# Editing a minibinder against a DUF1090 family protein

The target is a DUF1090 family protein from Phyllobacteriaceae.

Target sequence: MRQQLARHCAVRGKSALAVILLFAAPGLGFAQDEDRSTLPKDVRAFMERRDECDHFRNEEAYDEARGVEIEKGVAKFCTGTDAELESLRQRHRRDPAVTKALSSYEADIE

Starting binder: DLVEIIRKIESKHKLPIKFGLKMTQWWQQLLRVAFSGDKKEVKEHLKFIIPKVKKMIKKLEKKGKSSSKKLKNLKQFLKMLEEMLEALS

Computed backbone of the complex, before any changes:
Amino acid sequence: MRQQLARHCAVRGKSALAVILLFAAPGLGFAQDEDRSTLPKDVRAFMERRDECDHFRNEEAYDEARGVEIEKGVAKFCTGTDAELESLRQRHRRDPAVTKALSSYEADIE
Amino acid sequence: DLVEIIRKIESKHKLPIKFGLKMTQWWQQLLRVAFSGDKKEVKEHLKFIIPKVKKMIKKLEKKGKSSSKKLKNLKQFLKMLEEMLEALS
């Protein structure tokens, strides 16, 4: 057991209060969901599909079977995503909420 | 054993896993071959994909600008694959 690293990390202020506050932060997750509920249906559908794409393409397989699932997921959810993102940005370019929501997605990932 | 070598070289290059569709396919296919434990097959697979990566890099260089992040990632991916082939040779 590499306890030398634990001794150097002892000054990080790991108070139980900080841990409790982190668990109280589930409200931040709800804020993200609420922001999407007011977006147009086409934007919400894209975000759901693209989030799956980003999930799979960010995952490194831990075994062969998971590798197959990652390949399937990327093919299923990422195909066409570049064109769809551009189309939605153009279609909704006068909607500030959509522009902000789509700003986090990387273009040209195919 | 082969997977350990491949992952060690991968970690050294600190590539983002966020590849596009083709790089993800090539990477996962390489890992699948490596899980089989056949060193010759892994080397042959590397020799198969390296020219394809080079071709894509050449294509993107001619198109230019919006692909500069993608181009940087592809060049780093190529360097990693070449190091893996060298390590297995």

None of these binders was made or assayed, so all structures and binding outcomes are predictions.

## Design 1: E10R + K18R

E10R + K18R made the modelled interaction far stronger than the start's, and this design became the reference. The starting binder had no reliable placement on the target. Now R10, in the binder's first helix, formed a salt bridge with target E60, which a glutamate would probably have repelled. Loop residue R18 lay against target D54, R57 and N58, despite sharing R57's charge.

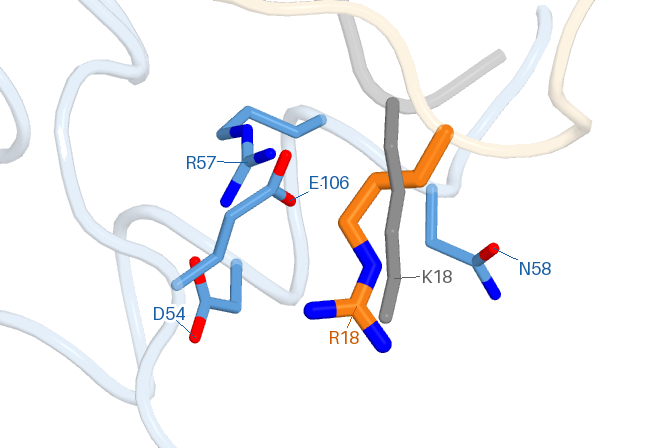
K18R beside target D54, R57 and N58, with the old side chain gray, the new one orange and target residues blue. Here and below, any dashes link polar atoms that lie close in one sampled model; some don't hold up in repeat predictions, and the text doesn't count them.

## Design 2: L21I + F35I

With L21I + F35I, predicted affinity fell sharply, and both second-helix edits were dropped. I21 kept leucine's contacts with target V74, C78, I109 and E110. F35 had covered target A61 through E64, whereas I35 reached only Y62 and D63. Losing the broad aromatic face may have hurt, though binder K70 also lost its salt bridge to target D108.

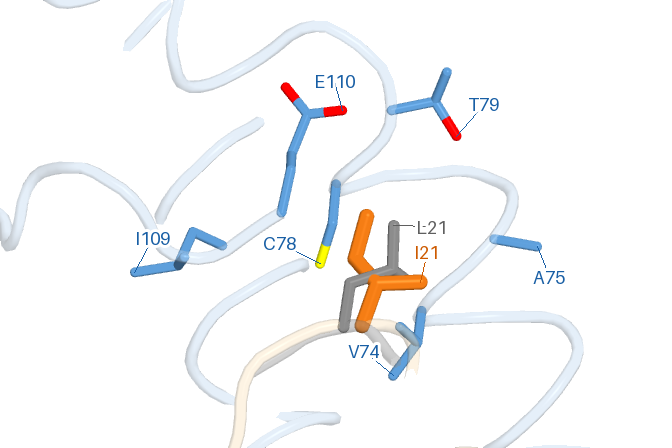
L21I near target V74, C78, I109 and E110.

## Design 3: R18S + Q28L + R32K

R18S + Q28L + R32K gave a much poorer predicted binder and was discarded. S18 hydrogen-bonded to target R57 but gave up arginine's packing. L28 rested against target I70 and E71, unable to replace glutamine's hydrogen bonds to the E59 and A61 backbone. K32 lost the salt bridge to target E71, and binder R10 lost its own to E60. Together, these polar losses plausibly explain the drop.

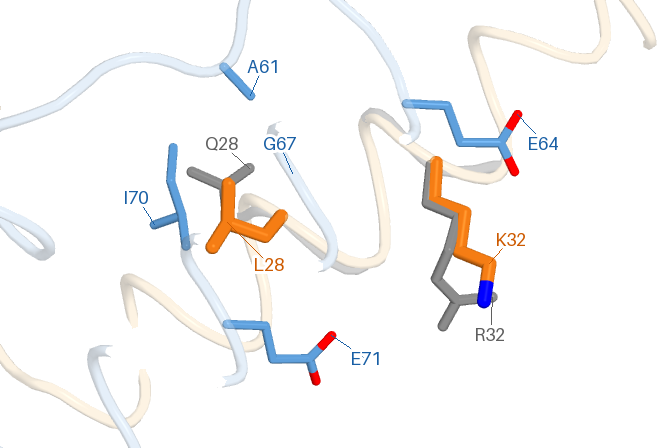
Q28L and R32K near target E64, I70 and E71, with the old binder overlaid on the new pose.

## Design 4: S36R + M56F

Predicted affinity rose with S36R + M56F, making this the new reference. Serine's hydrogen bond to target E64 became a salt bridge, a natural fit for this acidic surface. Binder position 56, in the third helix, only grazed target E110 before and after. R36 therefore seems the likelier contributor, although binder S67 also gained a backbone hydrogen bond to target D108.

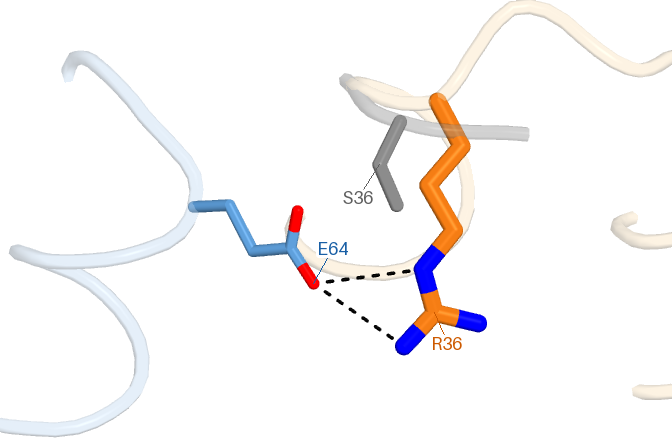
S36R beside target E64, with the old binder overlaid on the new pose.

## Design 5: L21P + Q25I + Q28S

L21P + Q25I + Q28S strengthened the modelled interaction, and all three edits joined the reference. P21 sat against target C78, I109 and E110, without leucine's backbone hydrogen bond to I109. It lies at the start of the second helix, where proline is often tolerated. I25 added target E71 to the existing V74 contact. S28 stayed against target I70 and hydrogen-bonded to the backbone of G67 instead of E59 and A61.

The helix may have seated better overall, since binder T24, W27 and R32 gained contacts with target R57, E60 and V68, respectively.

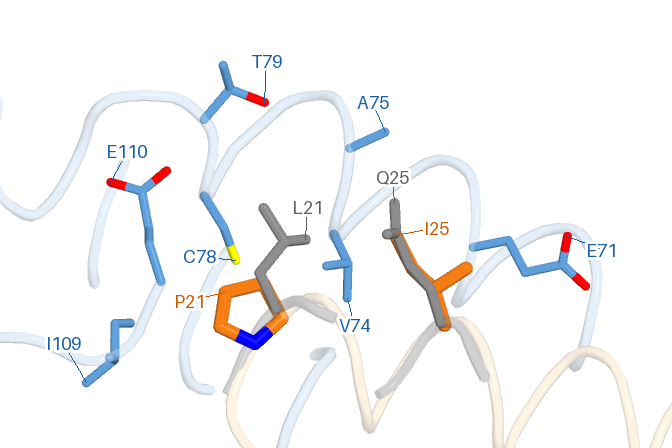
L21P and Q25I along target E71, V74, C78, I109 and E110.

## Design 6: F19R + G20N + T24A

F19R + G20N + T24A was a poorer predicted binder, so the reference stood. R19 kept the backbone hydrogen bond to target R57, N20 only skimmed the target as glycine had, and A24 lost threonine's contact with target V74. Either that loss or the removal of a flexible loop glycine could have mattered.

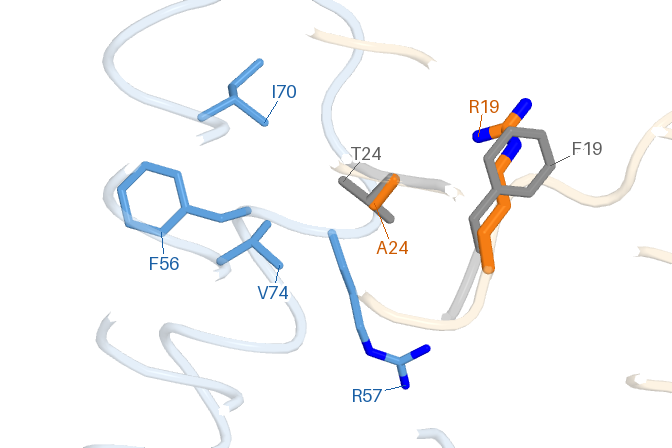
T24A and F19R near target F56, R57, I70 and V74.

## Design 7: R10Q + Q29Y + R36I

The modelled interaction became far weaker with R10Q + Q29Y + R36I, and none was kept. Q10 reduced the salt bridge with target E60 to a hydrogen bond, and I36 lost the bridge to target E64. Y29 exchanged packing against target E71 for a backbone hydrogen bond. Removing positive charges opposite glutamates was the likely cost.

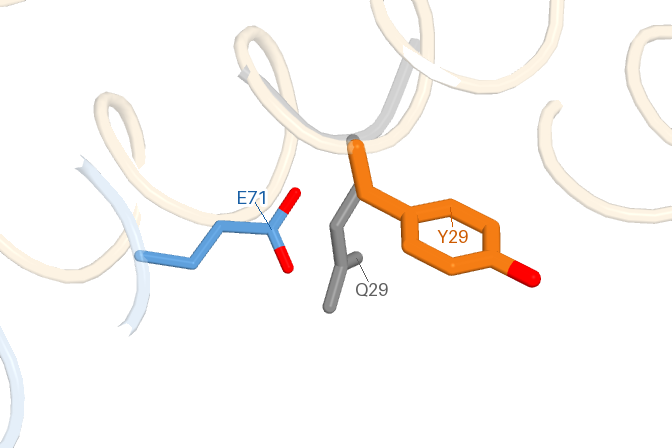
Q29Y beside target E71.

## Design 8: R10I + K14R

R10I + K14R lowered predicted affinity steeply and was set aside. Isoleucine could not pair with target E60, and binder W27 lost its hydrogen bond to that residue too. Binder position 14 made no lasting target contact as lysine or arginine, which points toward R10I as the cause.

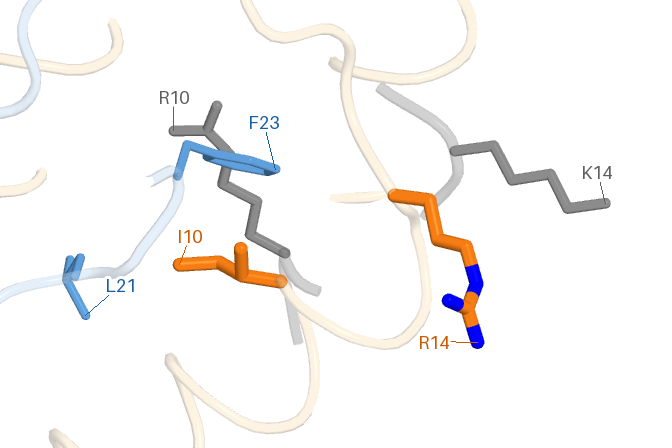
R10I and K14R with target L21 and F23, the old binder overlaid on the new pose.

## Design 9: T24Y + S66H

T24Y + S66H produced a far poorer predicted binder, leaving the reference unchanged. Y24 reached target E59 and I70 in addition to R57 and V74, but binder W27 came away from target E60. H66 lost only serine's marginal contact with target D108. The bulky tyrosine may have made its new contacts at its neighbours' expense.

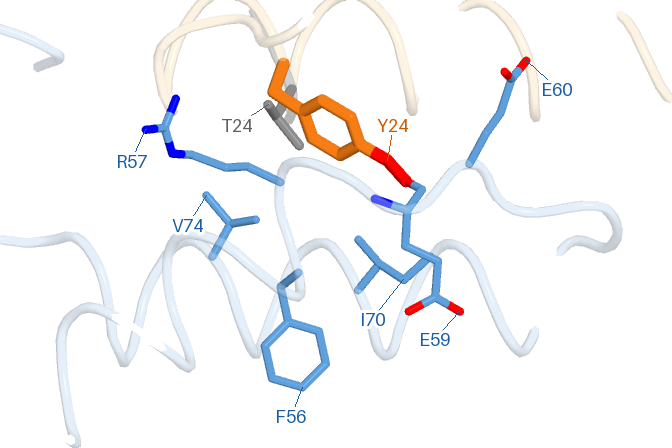
T24Y among target R57, E59, E60, I70 and V74.

## Design 10: T24Y + S28Y

After T24Y + S28Y, predicted affinity fell a long way, and the pair was dropped. T24 had fitted against target R57 and V74, and S28 against G67 and I70. With tyrosines at both positions, the binder could no longer be placed reliably, suggesting too little room on this helix face.

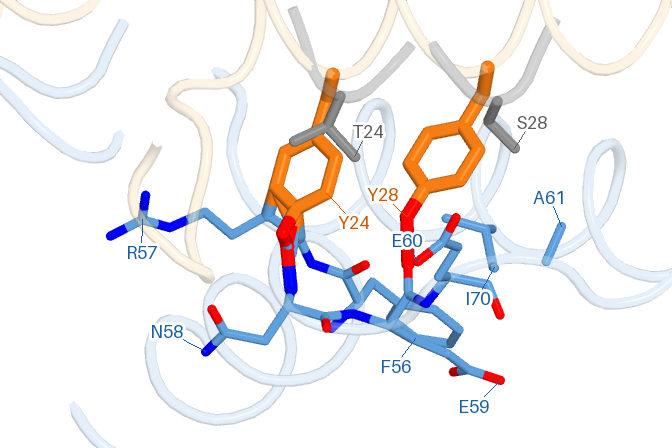
T24Y and S28Y with target F56 through A61 and I70.

## Design 11: F19R + T24A

F19R + T24A left predicted affinity about level and was not adopted. R19 extended its hydrogen bonding from target R57 to N58 and E59, perhaps offsetting A24's lost contact with target V74. Design 6 differed only by G20N, so its decline traces to that edit in this background, possibly because the loop favors glycine's backbone freedom.

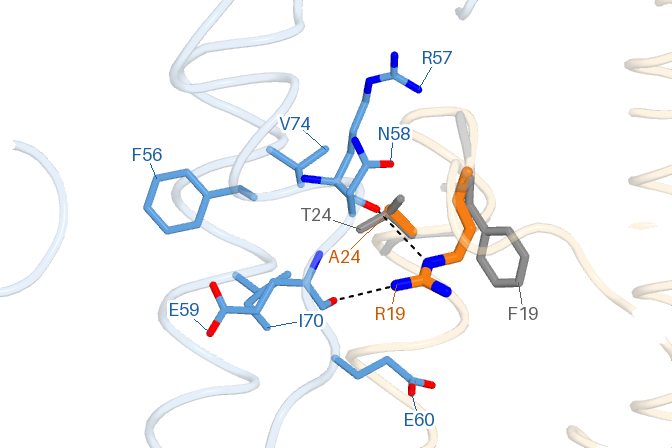
F19R and T24A near target R57, N58, E59 and V74.

## Design 12: I6V + W27Y

The modelled interaction was essentially unchanged by I6V + W27Y, and the reference stayed. Binder position 6 had no persistent target contact either way. Y27 still leaned on target E60 but lacked tryptophan's hydrogen bond, suggesting that aromatic packing was enough here.

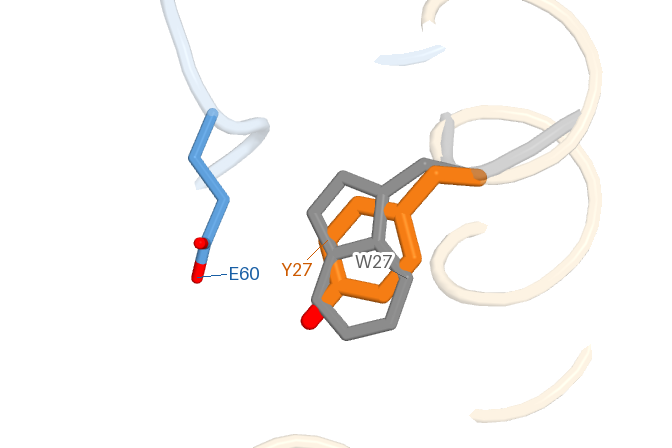
W27Y beside target E60.

## Design 13: R32Y + K70L

R32Y + K70L weakened the modelled interaction and was discarded. Y32 preserved the packing against target E64 and V68 but lost the salt bridge to E71. In the binder's fourth helix, L70 gave up lysine's bridge to target D108 and its hydrogen bond to the E110 backbone. Uncharged bulk apparently could not replace the charge pairing.

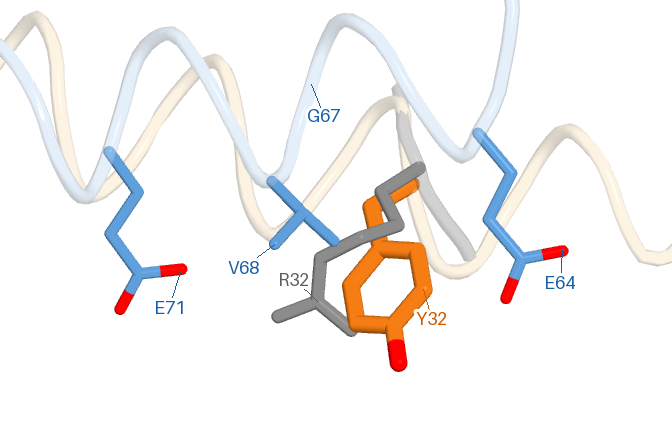
R32Y near target E64, G67, V68 and E71.

## Design 14: R7T + R10K

R7T + R10K was about as good a predicted binder as the reference, which was retained. T7 lost arginine's links to target E60 and the A61 backbone, while K10 maintained the salt bridge to E60. A positive charge at binder position 10 seemed sufficient for this helix.

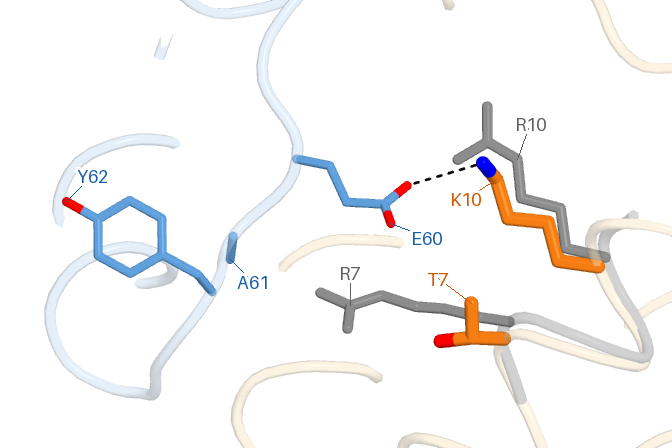
R7T and R10K beside target E60, A61 and Y62.

## Design 15: P21M + R36S

Predicted affinity held roughly steady with P21M + R36S, and neither edit was carried forward. M21 recovered leucine's contact with target V74 and its backbone hydrogen bond to I109, while S36 lost hold of target E64. A gain may have cancelled a loss, or both effects may have been small.

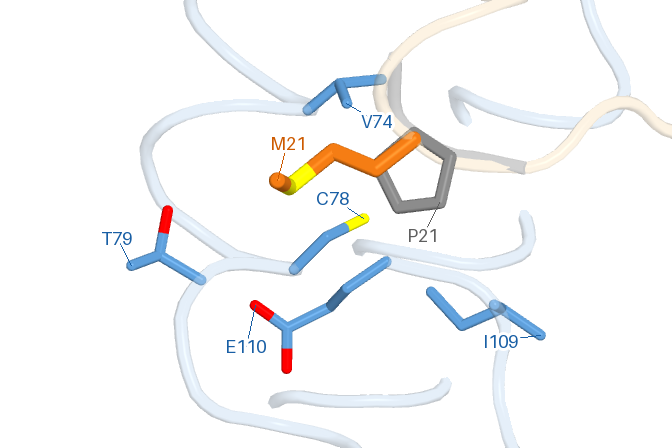
P21M near target V74, C78, I109 and E110.

## Design 16: R18N + F19R + N73G

With R18N + F19R + N73G, the modelled interaction got weaker, and the reference remained. N18 removed the like-charge pairing with target R57 but traded packing against R57 and N58 for hydrogen bonds. R19 kept the existing backbone bond. Binder position 73 had no stable target contact, though glycine could have destabilized its helix.

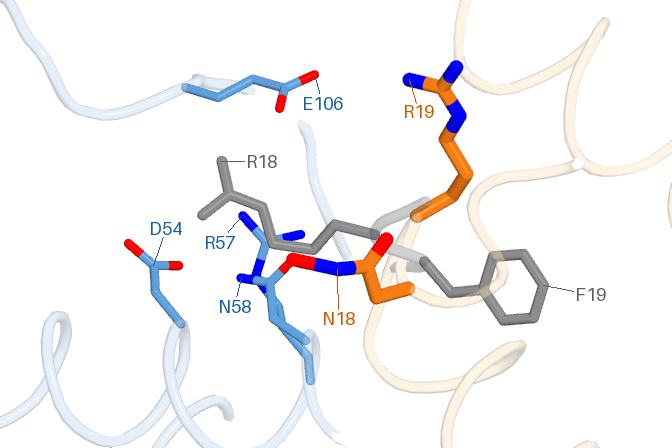
R18N and F19R near target D54, R57 and N58.

## Design 17: R10G + T24A + S28Q

R10G + T24A + S28Q reduced predicted affinity and was not kept. G10 lost the salt bridge to target E60, binder W27 also left E60, and A24 lost target V74. Q28 restored hydrogen bonds to the target's E59 and A61 backbone, which apparently did not compensate.

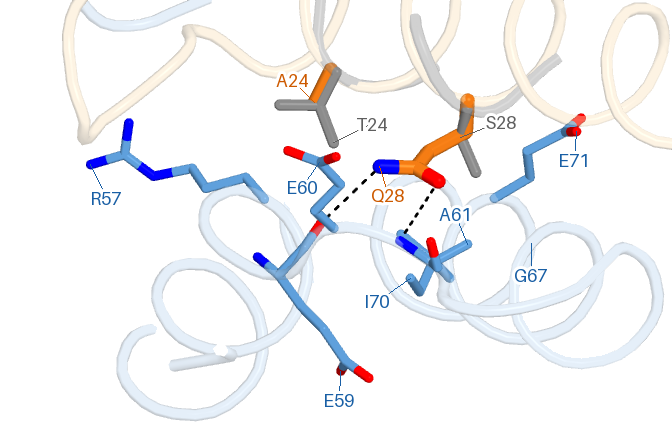
S28Q and T24A near target R57, E59, A61, G67 and I70.

## What this target wants

Design 5 was the best overall and a far better predicted binder than the start. It carried E10R + K18R + L21P + Q25I + Q28S + S36R + M56F.

Final binder: DLVEIIRKIRSKHKLPIRFGPKMTIWWSQLLRVAFRGDKKEVKEHLKFIIPKVKKFIKKLEKKGKSSSKKLKNLKQFLKMLEEMLEALS

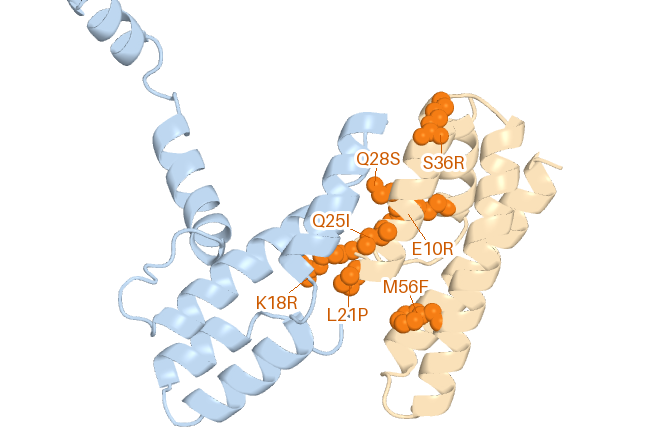
The final complex, with the target pale blue, the binder pale orange and side chains changed from the start as orange spheres.

The predictions favor positive charge facing the target's acidic residues. The clearest case is arginine or lysine at binder position 10, opposite target E60. Binder R32, R36 and K70 similarly pair with target E71, E64 and D108, although R36 was dispensable alongside P21M.

The binder's second helix carries most of the packing. The models favor proline or methionine at 21, isoleucine at 25, small side chains at 24 and 28, an aromatic ring at 27 and phenylalanine at 35. In the preceding loop, they favor R18 and G20.

The predictions argue against removing the charge at binder position 10, putting tyrosine at 24, replacing G20 with asparagine, or exchanging salt bridges for hydrophobic side chains. Because the edits came in groups, most of these single-position preferences remain inferences.